User: The target is urease accessory protein UreE from Alteromonas mediterranea.

Target sequence: MLLAYTRLSHIHGNIDDSITLDHDTRKKARIKSTTDTGIDIGVFLERGHPLLVGEILKTECGKFIVVKGKAEDVATAIADDWLSFSKICYHLGNRHTSLQIGERWVRFKPDHVLEELAENYGLSINKTPAVFEPESGAYGKSGHNHGHSHSHED

Starting minibinder: GWQELGRETTALFDENFEDFAEARVKFQDKEFSRALDALANAYFDFLDNEEALEEAGEKEYNGAVIRALMNFRAALYRAMRLLEELKRAQ

In silico complex, binder last:
Amino acid sequence: MLLAYTRLSHIHGNIDDSITLDHDTRKKARIKSTTDTGIDIGVFLERGHPLLVGEILKTECGKFIVVKGKAEDVATAIADDWLSFSKICYHLGNRHTSLQIGERWVRFKPDHVLEELAENYGLSINKTPAVFEPESGAYGKSGHNHGHSHSHED
Amino acid sequence: GWQELGRETTALFDENFEDFAEARVKFQDKEFSRALDALANAYFDFLDNEEALEEAGEKEYNGAVIRALMNFRAALYRAMRLLEELKRAQ
Repeated sequence: MLLAYTRLSHIHGNIDDSITLDHDTRKKARIKSTTDTGIDIGVFLERGHPLLVGEILKTECGKFIVVKGKAEDVATAIADDWLSFSKICYHLGNRHTSLQIGERWVRFKPDHVLEELAENYGLSINKTPAVFEPESGAYGKSGHNHGHSHSHED
Repeated sequence: GWQELGRETTALFDENFEDFAEARVKFQDKEFSRALDALANAYFDFLDNEEALEEAGEKEYNGAVIRALMNFRAALYRAMRLLEELKRAQ
């Protein structure tokens, strides 16, 4: 098993491998997974600092492993105008929804209530699987979200 | 109870994590490195057993979870002992 204790934002060398992780897994401080070339890896990072897509793990043996996002079930709500977009961002934010925010689109975990809300503001829902990279939020990293989500302590 | 012991063992691992990571790099000791690999495997085996219990809707630790917890504890205390020996020999 490869062990990774260090994350980097950038390197000047070559990437040796990649690891493809969904959002819920990238939030964990302790990750057991398999690299994209089939090598078992254990990731041990400081709690409260989720892995970001594009960050680089350095293994104990000196390999560099780039973090990729795994496409997952999401709802992407697309607005035709900035006012509708602004209103939906306000209302979804007010519900403390984890949102990925782009230019006149928002992305969130599929939820019938939130999808209907977005449609009521005139947004079009696209259910195509995609990489989910929600905003970090005003409360900082995972510390405010109780850290021990539905996966209890993972 | 068993679940409290699981939380206490996990907290002890977290308290020592930075020392383990630093010592692996600093000392380059093969026995200690193998002990850390064994500890990592035992920890993830314990987490897998806890997850399986939760997915089954059970609240009480069963024999498989307890065994995994005991293996995790044994690996943790061994890694802690070896680290103490390395620090003392410095």

Expert: Every structure and every gain, loss or tie described here is computed rather than measured.

User: What is the verdict on leucine in place of the binder's Phe13, tryptophan in place of Arg24 and tyrosine in place of Leu47?

Expert: Neutral, by prediction. The binder shifts, and Tyr47 meets target Arg30 and Glu153. However, binder positions 13 and 17 lose target Phe44, and Asp14 loses its salt bridge to target Arg30, so gains and losses may cancel.

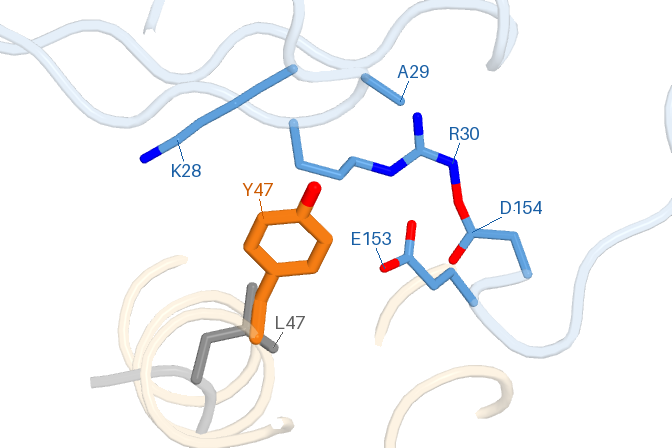
Tyrosine (orange) in place of Leu47 (gray), with target residues including Arg30 and Glu153 in blue. Throughout, dashed lines are the polar contacts of just the one model drawn; some don't hold up in repeat predictions, and the text doesn't count them.

User: Is phenylalanine in place of Arg24 better, worse or the same?

Expert: About the same in predicted binding. Arginine only grazes target Leu3 and Glu60. The ring rests against Glu60 but offers that acid no complementary charge.

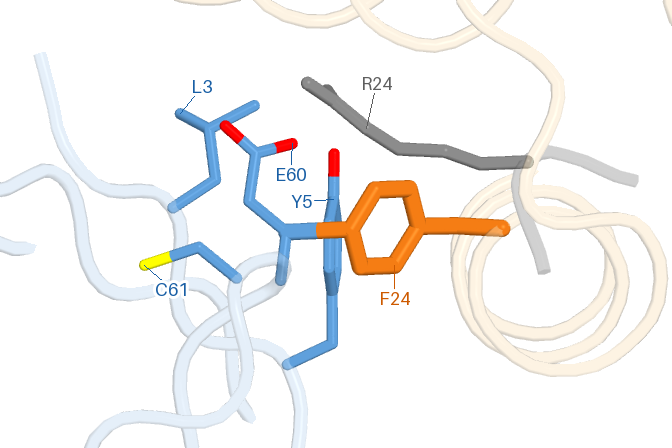
Phenylalanine in place of Arg24, with target Leu3, Tyr5 and Glu60.

User: Characterise the effect of glutamate in place of Asn41, valine in place of Glu50 and glutamine in place of Ala89.

Expert: Neutral: modelled binding is essentially unaltered. Position 41 still only brushes the target's N-terminus, and the other two make no lasting contact. The binder moves, with Phe17 trading target Tyr5 for Arg30 and Leu45.

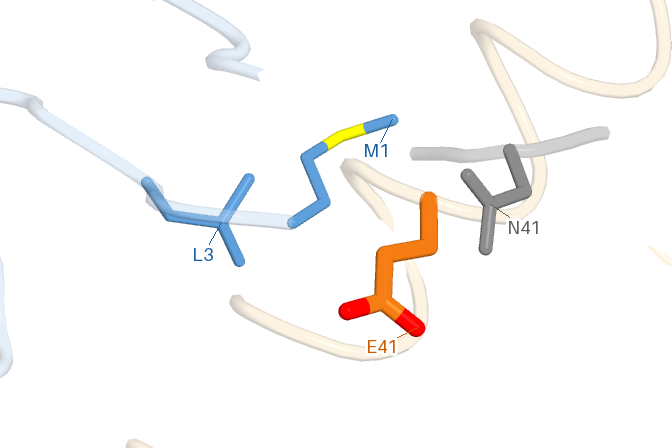
Glutamate in place of Asn41, with target Met1 and Leu3.

User: Do leucine in place of Asp37, tryptophan in place of Phe44 and leucine in place of Glu50 make the binder less effective?

Expert: Yes, it is predicted to be less effective, and no reliable bound arrangement emerges. Binder Phe44 normally nestles among target Arg30, Ile31, Lys32, Gly42 and Phe44. Tryptophan may be too bulky there, though any of the swaps could be responsible.

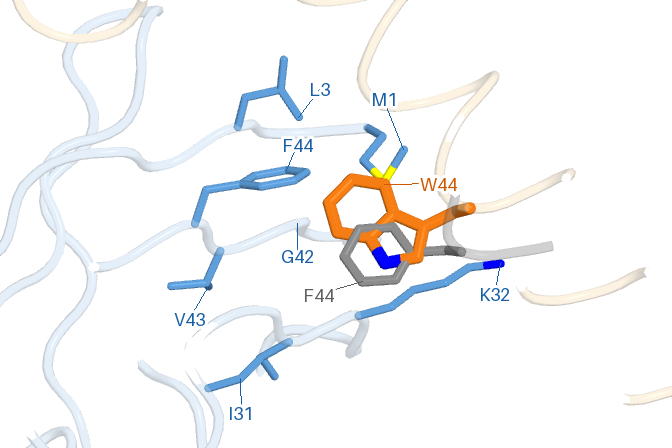
Tryptophan in place of binder Phe44, with target Ile31, Lys32, Gly42 and Phe44.

User: Report the expected outcome of alanine in place of Glu15, lysine in place of Arg24 and valine in place of Ala79.

Expert: Likely much improved, so this variant replaces the starting design as the running best. In a shifted pose, Lys24 lies against target Tyr5 and forms a salt bridge with Glu60, which arginine only grazed. Binder Leu36 and Asp37 settle against target Tyr5 and Leu3, respectively. Ala15 and Val79 make no lasting contact, but no single swap can take the credit.

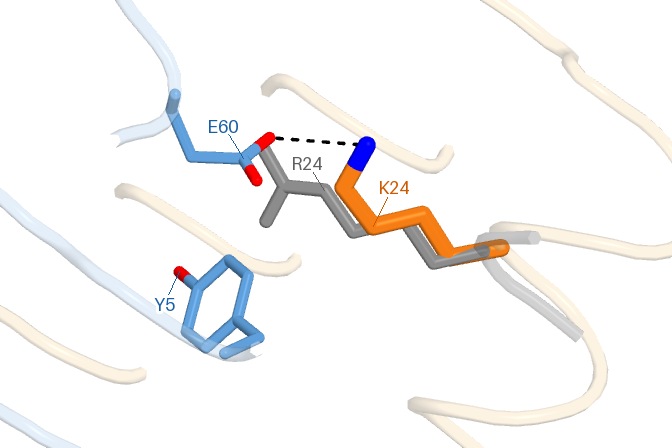
Lysine in place of Arg24, with target Tyr5 and Glu60 and the old binder laid onto the new pose.

User: Verdict on tyrosine in place of Phe17?

Expert: Computed to be neutral. Either ring touches target Tyr5, Arg30 and Phe44. Tyrosine adds a hydrogen bond to the backbone of target Phe44, perhaps offset by packing lost elsewhere.

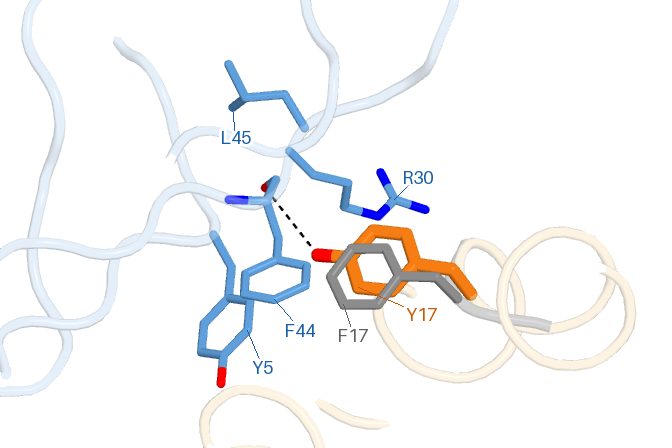
Tyrosine in place of Phe17, with target Tyr5, Arg30 and Phe44.

User: How does tyrosine in place of Lys24 compare with the running best?

Expert: Predicted binding is about the same. Tyrosine keeps the contacts with target Tyr5 and Glu60 but gives up the salt bridge, suggesting that this charge pair is dispensable here.

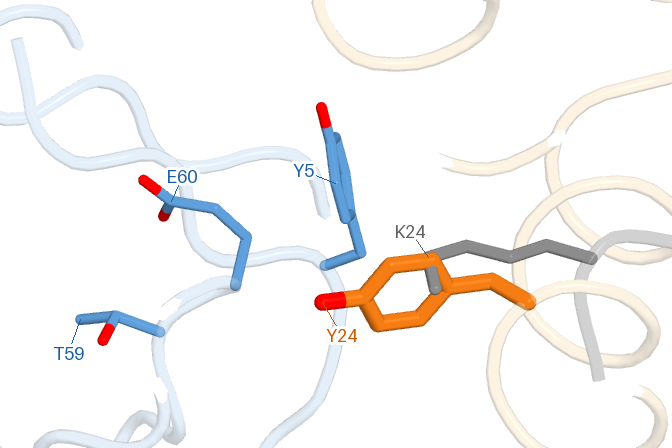
Tyrosine in place of Lys24, with target Tyr5, Thr59 and Glu60.

User: Characterise the effect of serine in place of Asp37.

Expert: Strongly unfavourable: modelled binding suffers greatly. Aspartate sits against target Leu3 and hydrogen-bonds to Tyr5, whereas the shorter serine scarcely reaches either. Binder Lys24 also loses its hold on target Glu60. Aspartate may therefore brace this patch, despite lying near Glu60's like charge.

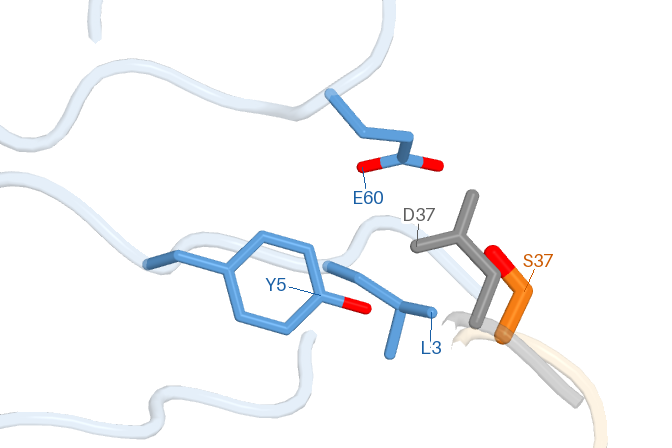
Serine in place of Asp37, with target Leu3, Tyr5 and Glu60.

User: Do glutamine in place of Asp14 and phenylalanine in place of Ala40 make the binder less effective?

Expert: Yes, according to the prediction. Uncharged glutamine forfeits the salt bridges to target Arg30 and Arg47. Phe40 keeps target Leu3 and Phe44 but exchanges Tyr5 for Met1 as the binder moves. Lost charge, added bulk or both could be the cause.

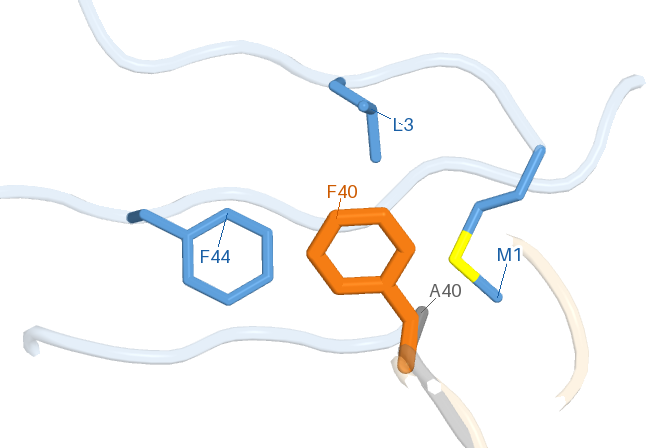
Phenylalanine in place of Ala40, with target Met1, Leu3 and Phe44 and the old binder laid onto the new pose.

User: What is expected of glutamate in place of Gly63?

Expert: Likely comparable binding. Neither residue engages the target from this site on the third helix.

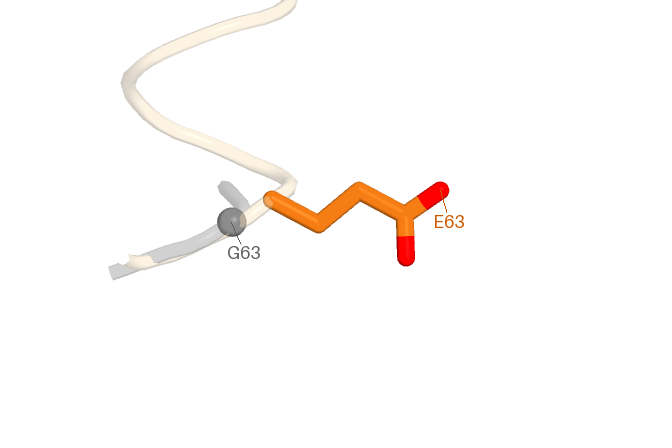
Glutamate in place of Gly63, with no target residue close enough to show.

User: Verdict on arginine in place of Lys24?

Expert: Predicted to be beneficial, making this the running best. Arginine keeps the salt bridge to target Glu60, touches Leu3 and hydrogen-bonds to the backbone of Met1. The pose shifts, bringing binder Glu18 and Ala21 onto target Tyr5. Only Ala15 and Val79 now differ from the start, so one or both evidently help, in a way their contacts do not explain.

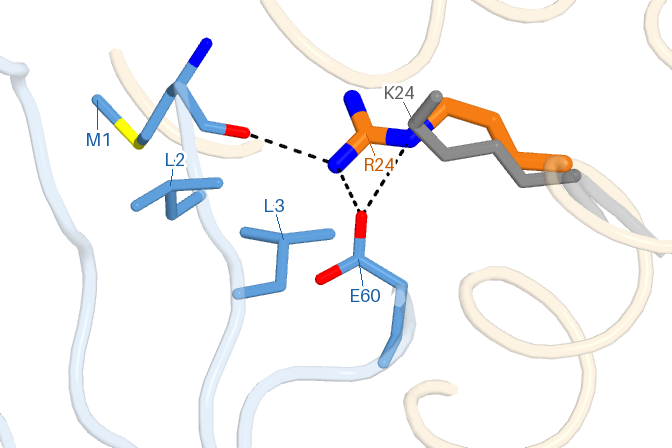
Arginine in place of Lys24, with target Met1, Leu3 and Glu60 and the old binder laid onto the new pose.

User: Is valine in place of Ala40 better, worse or the same?

Expert: Slightly better by prediction, and it is carried forward. In this pose, alanine only skims target Met1. Valine reaches from the second helix to target Met1, Leu3 and Phe44, plausibly filling a small hydrophobic gap.

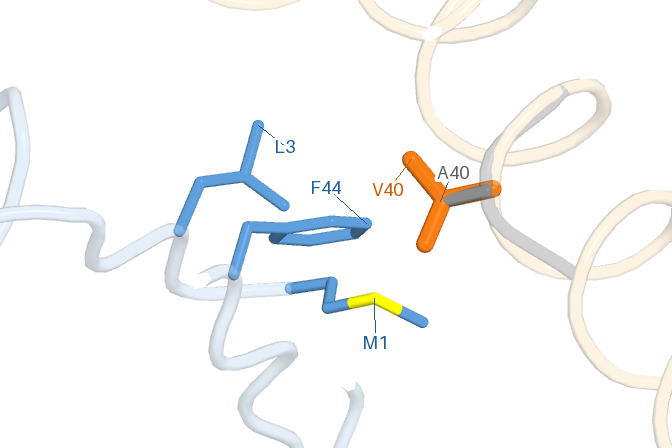
Valine in place of Ala40, with target Met1, Leu3 and Phe44.

User: Characterise methionine in place of Phe17, valine in place of Glu18 and arginine in place of Val25.

Expert: Neutral: computed binding hardly changes. Methionine loses target Leu3 but keeps Tyr5 and Phe44. Positions 18 and 25 still touch target Tyr5 and Glu60, respectively, and the arginine gains no salt bridge.

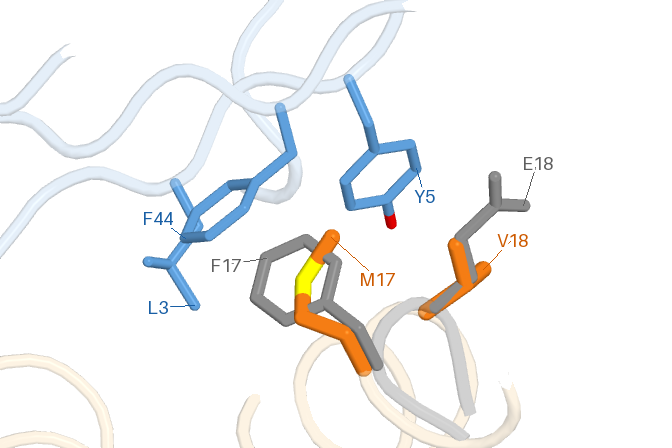
Methionine in place of Phe17 and valine in place of Glu18, with target Leu3, Tyr5 and Phe44.

User: Does valine in place of Ala21 make the binder less effective?

Expert: Yes, slightly, in the prediction. Valine adds target Leu3 to alanine's contacts with Tyr5 and Glu60, so lost contacts do not explain the drop. Its branched side chain may fit awkwardly or suit the helix less well.

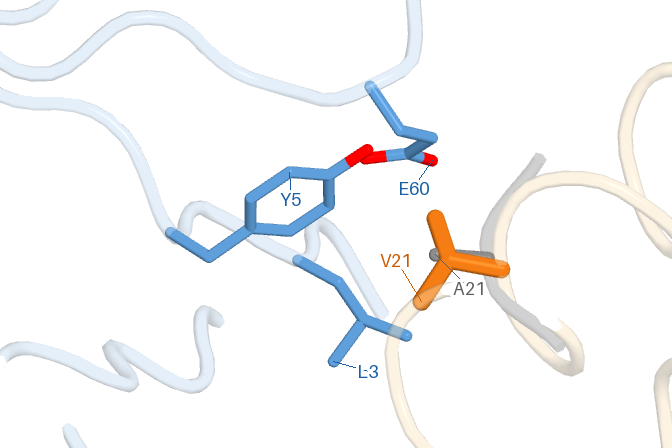
Valine in place of Ala21, with target Leu3, Tyr5 and Glu60.

User: Report the expected outcome of leucine in place of Phe17 and tryptophan in place of Asn41.

Expert: Likely comparable to the running best. Leucine keeps target Phe44 but loses Leu3 and Tyr5. Tryptophan exchanges a hydrogen bond to target Lys32 for packing against Met1, Lys32 and Asp40, so the changes may balance.

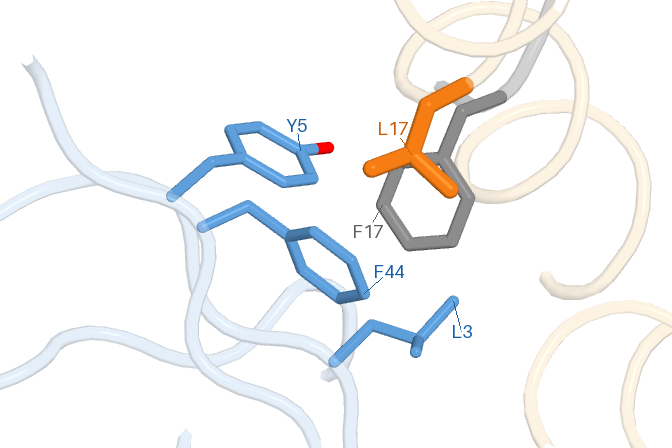
Leucine in place of Phe17, with target Leu3, Tyr5 and Phe44.

User: Verdict on lysine in place of Gln28?

Expert: Neutral, as modelled. This binder loop position has no stable contact with the target before or after the swap.

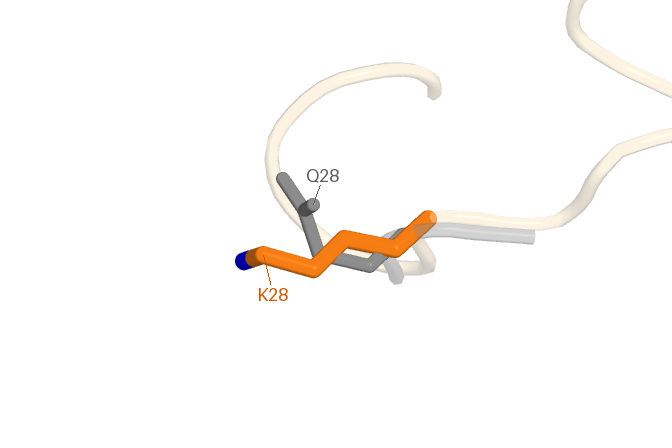
Lysine in place of Gln28, with no target residue close enough to show.

User: Is the variant with leucine in place of Phe17 and lysine in place of Arg24 better, worse or the same?

Expert: Better in predicted binding, and it becomes the running best. Leucine again keeps only target Phe44. Lysine preserves the hydrogen bond to target Met1 and the salt bridge to Glu60, while leaning on Glu60 instead of Leu3. These contacts do not clearly explain the gain. Since arginine beat lysine earlier, the preference may depend on neighbouring residues.

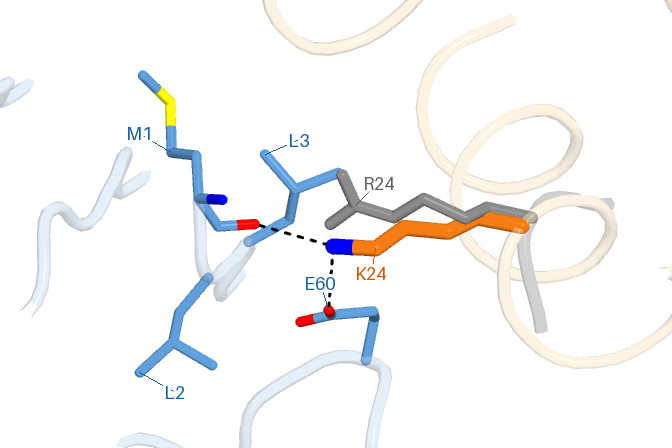
Lysine in place of Arg24, with target Met1, Leu3 and Glu60.

User: Characterise methionine in place of the binder's Trp2, proline in place of Lys30 and glutamate in place of Arg34.

Expert: Neutral: expected binding stays about level. None of these positions holds on to the target with either side chain.

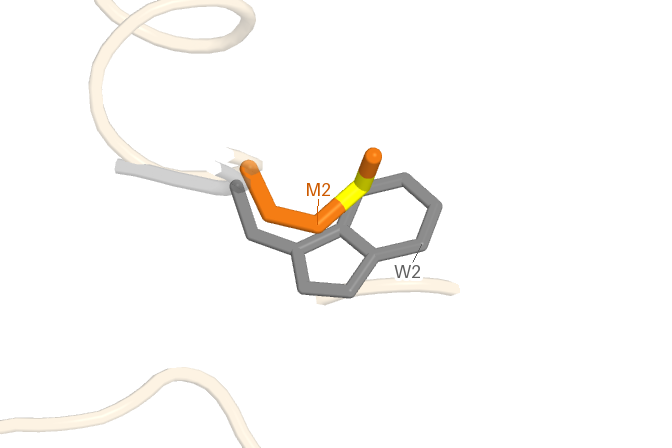
Methionine in place of Trp2, with no target residue close enough to show.

User: Which design is best overall?

Expert: The running best, predicted to bind far better than the start, with a confidently modelled interface. It carries alanine in place of Glu15, leucine in place of Phe17, lysine in place of Arg24, valine in place of Ala40 and valine in place of Ala79.

Final sequence: GWQELGRETTALFDANLEDFAEAKVKFQDKEFSRALDALVNAYFDFLDNEEALEEAGEKEYNGAVIRALMNFRAALYRVMRLLEELKRAQ

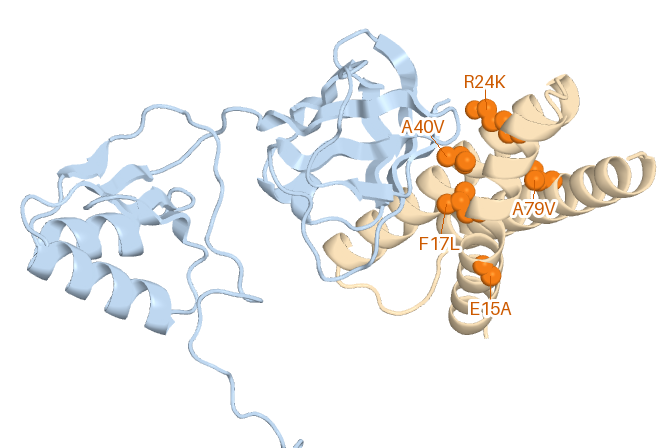
The final complex, with the target pale blue, the binder pale orange and side chains that differ from the start as orange spheres.

User: What does this target want from a binder?

Expert: The predictions favour hydrophobic cover for target Phe44, supplied by binder Phe13, Leu17, Val40, Tyr43 and Phe44 on the first two helices. Position 17 accepts several sizeable, largely nonpolar side chains. Valine is slightly preferred to alanine at 40, and the reverse holds at 21.

Around that core, the favoured design pairs an acid at 14 with target Arg30, asparagine at 41 with target Lys32, and a base at 24 with target Glu60 and the Met1 backbone, although aromatic residues at 24 are tolerated in earlier variants. The predictions also favour keeping Ala15 and Val79 together, though neither makes a lasting contact.

They argue most strongly against serine in place of Asp37, at least in the pose where aspartate bonds to target Tyr5. Tryptophan at 44, leucine at 37 or 50, phenylalanine at 40 and glutamine at 14 also warrant caution, though each fares poorly only as part of a combined variant.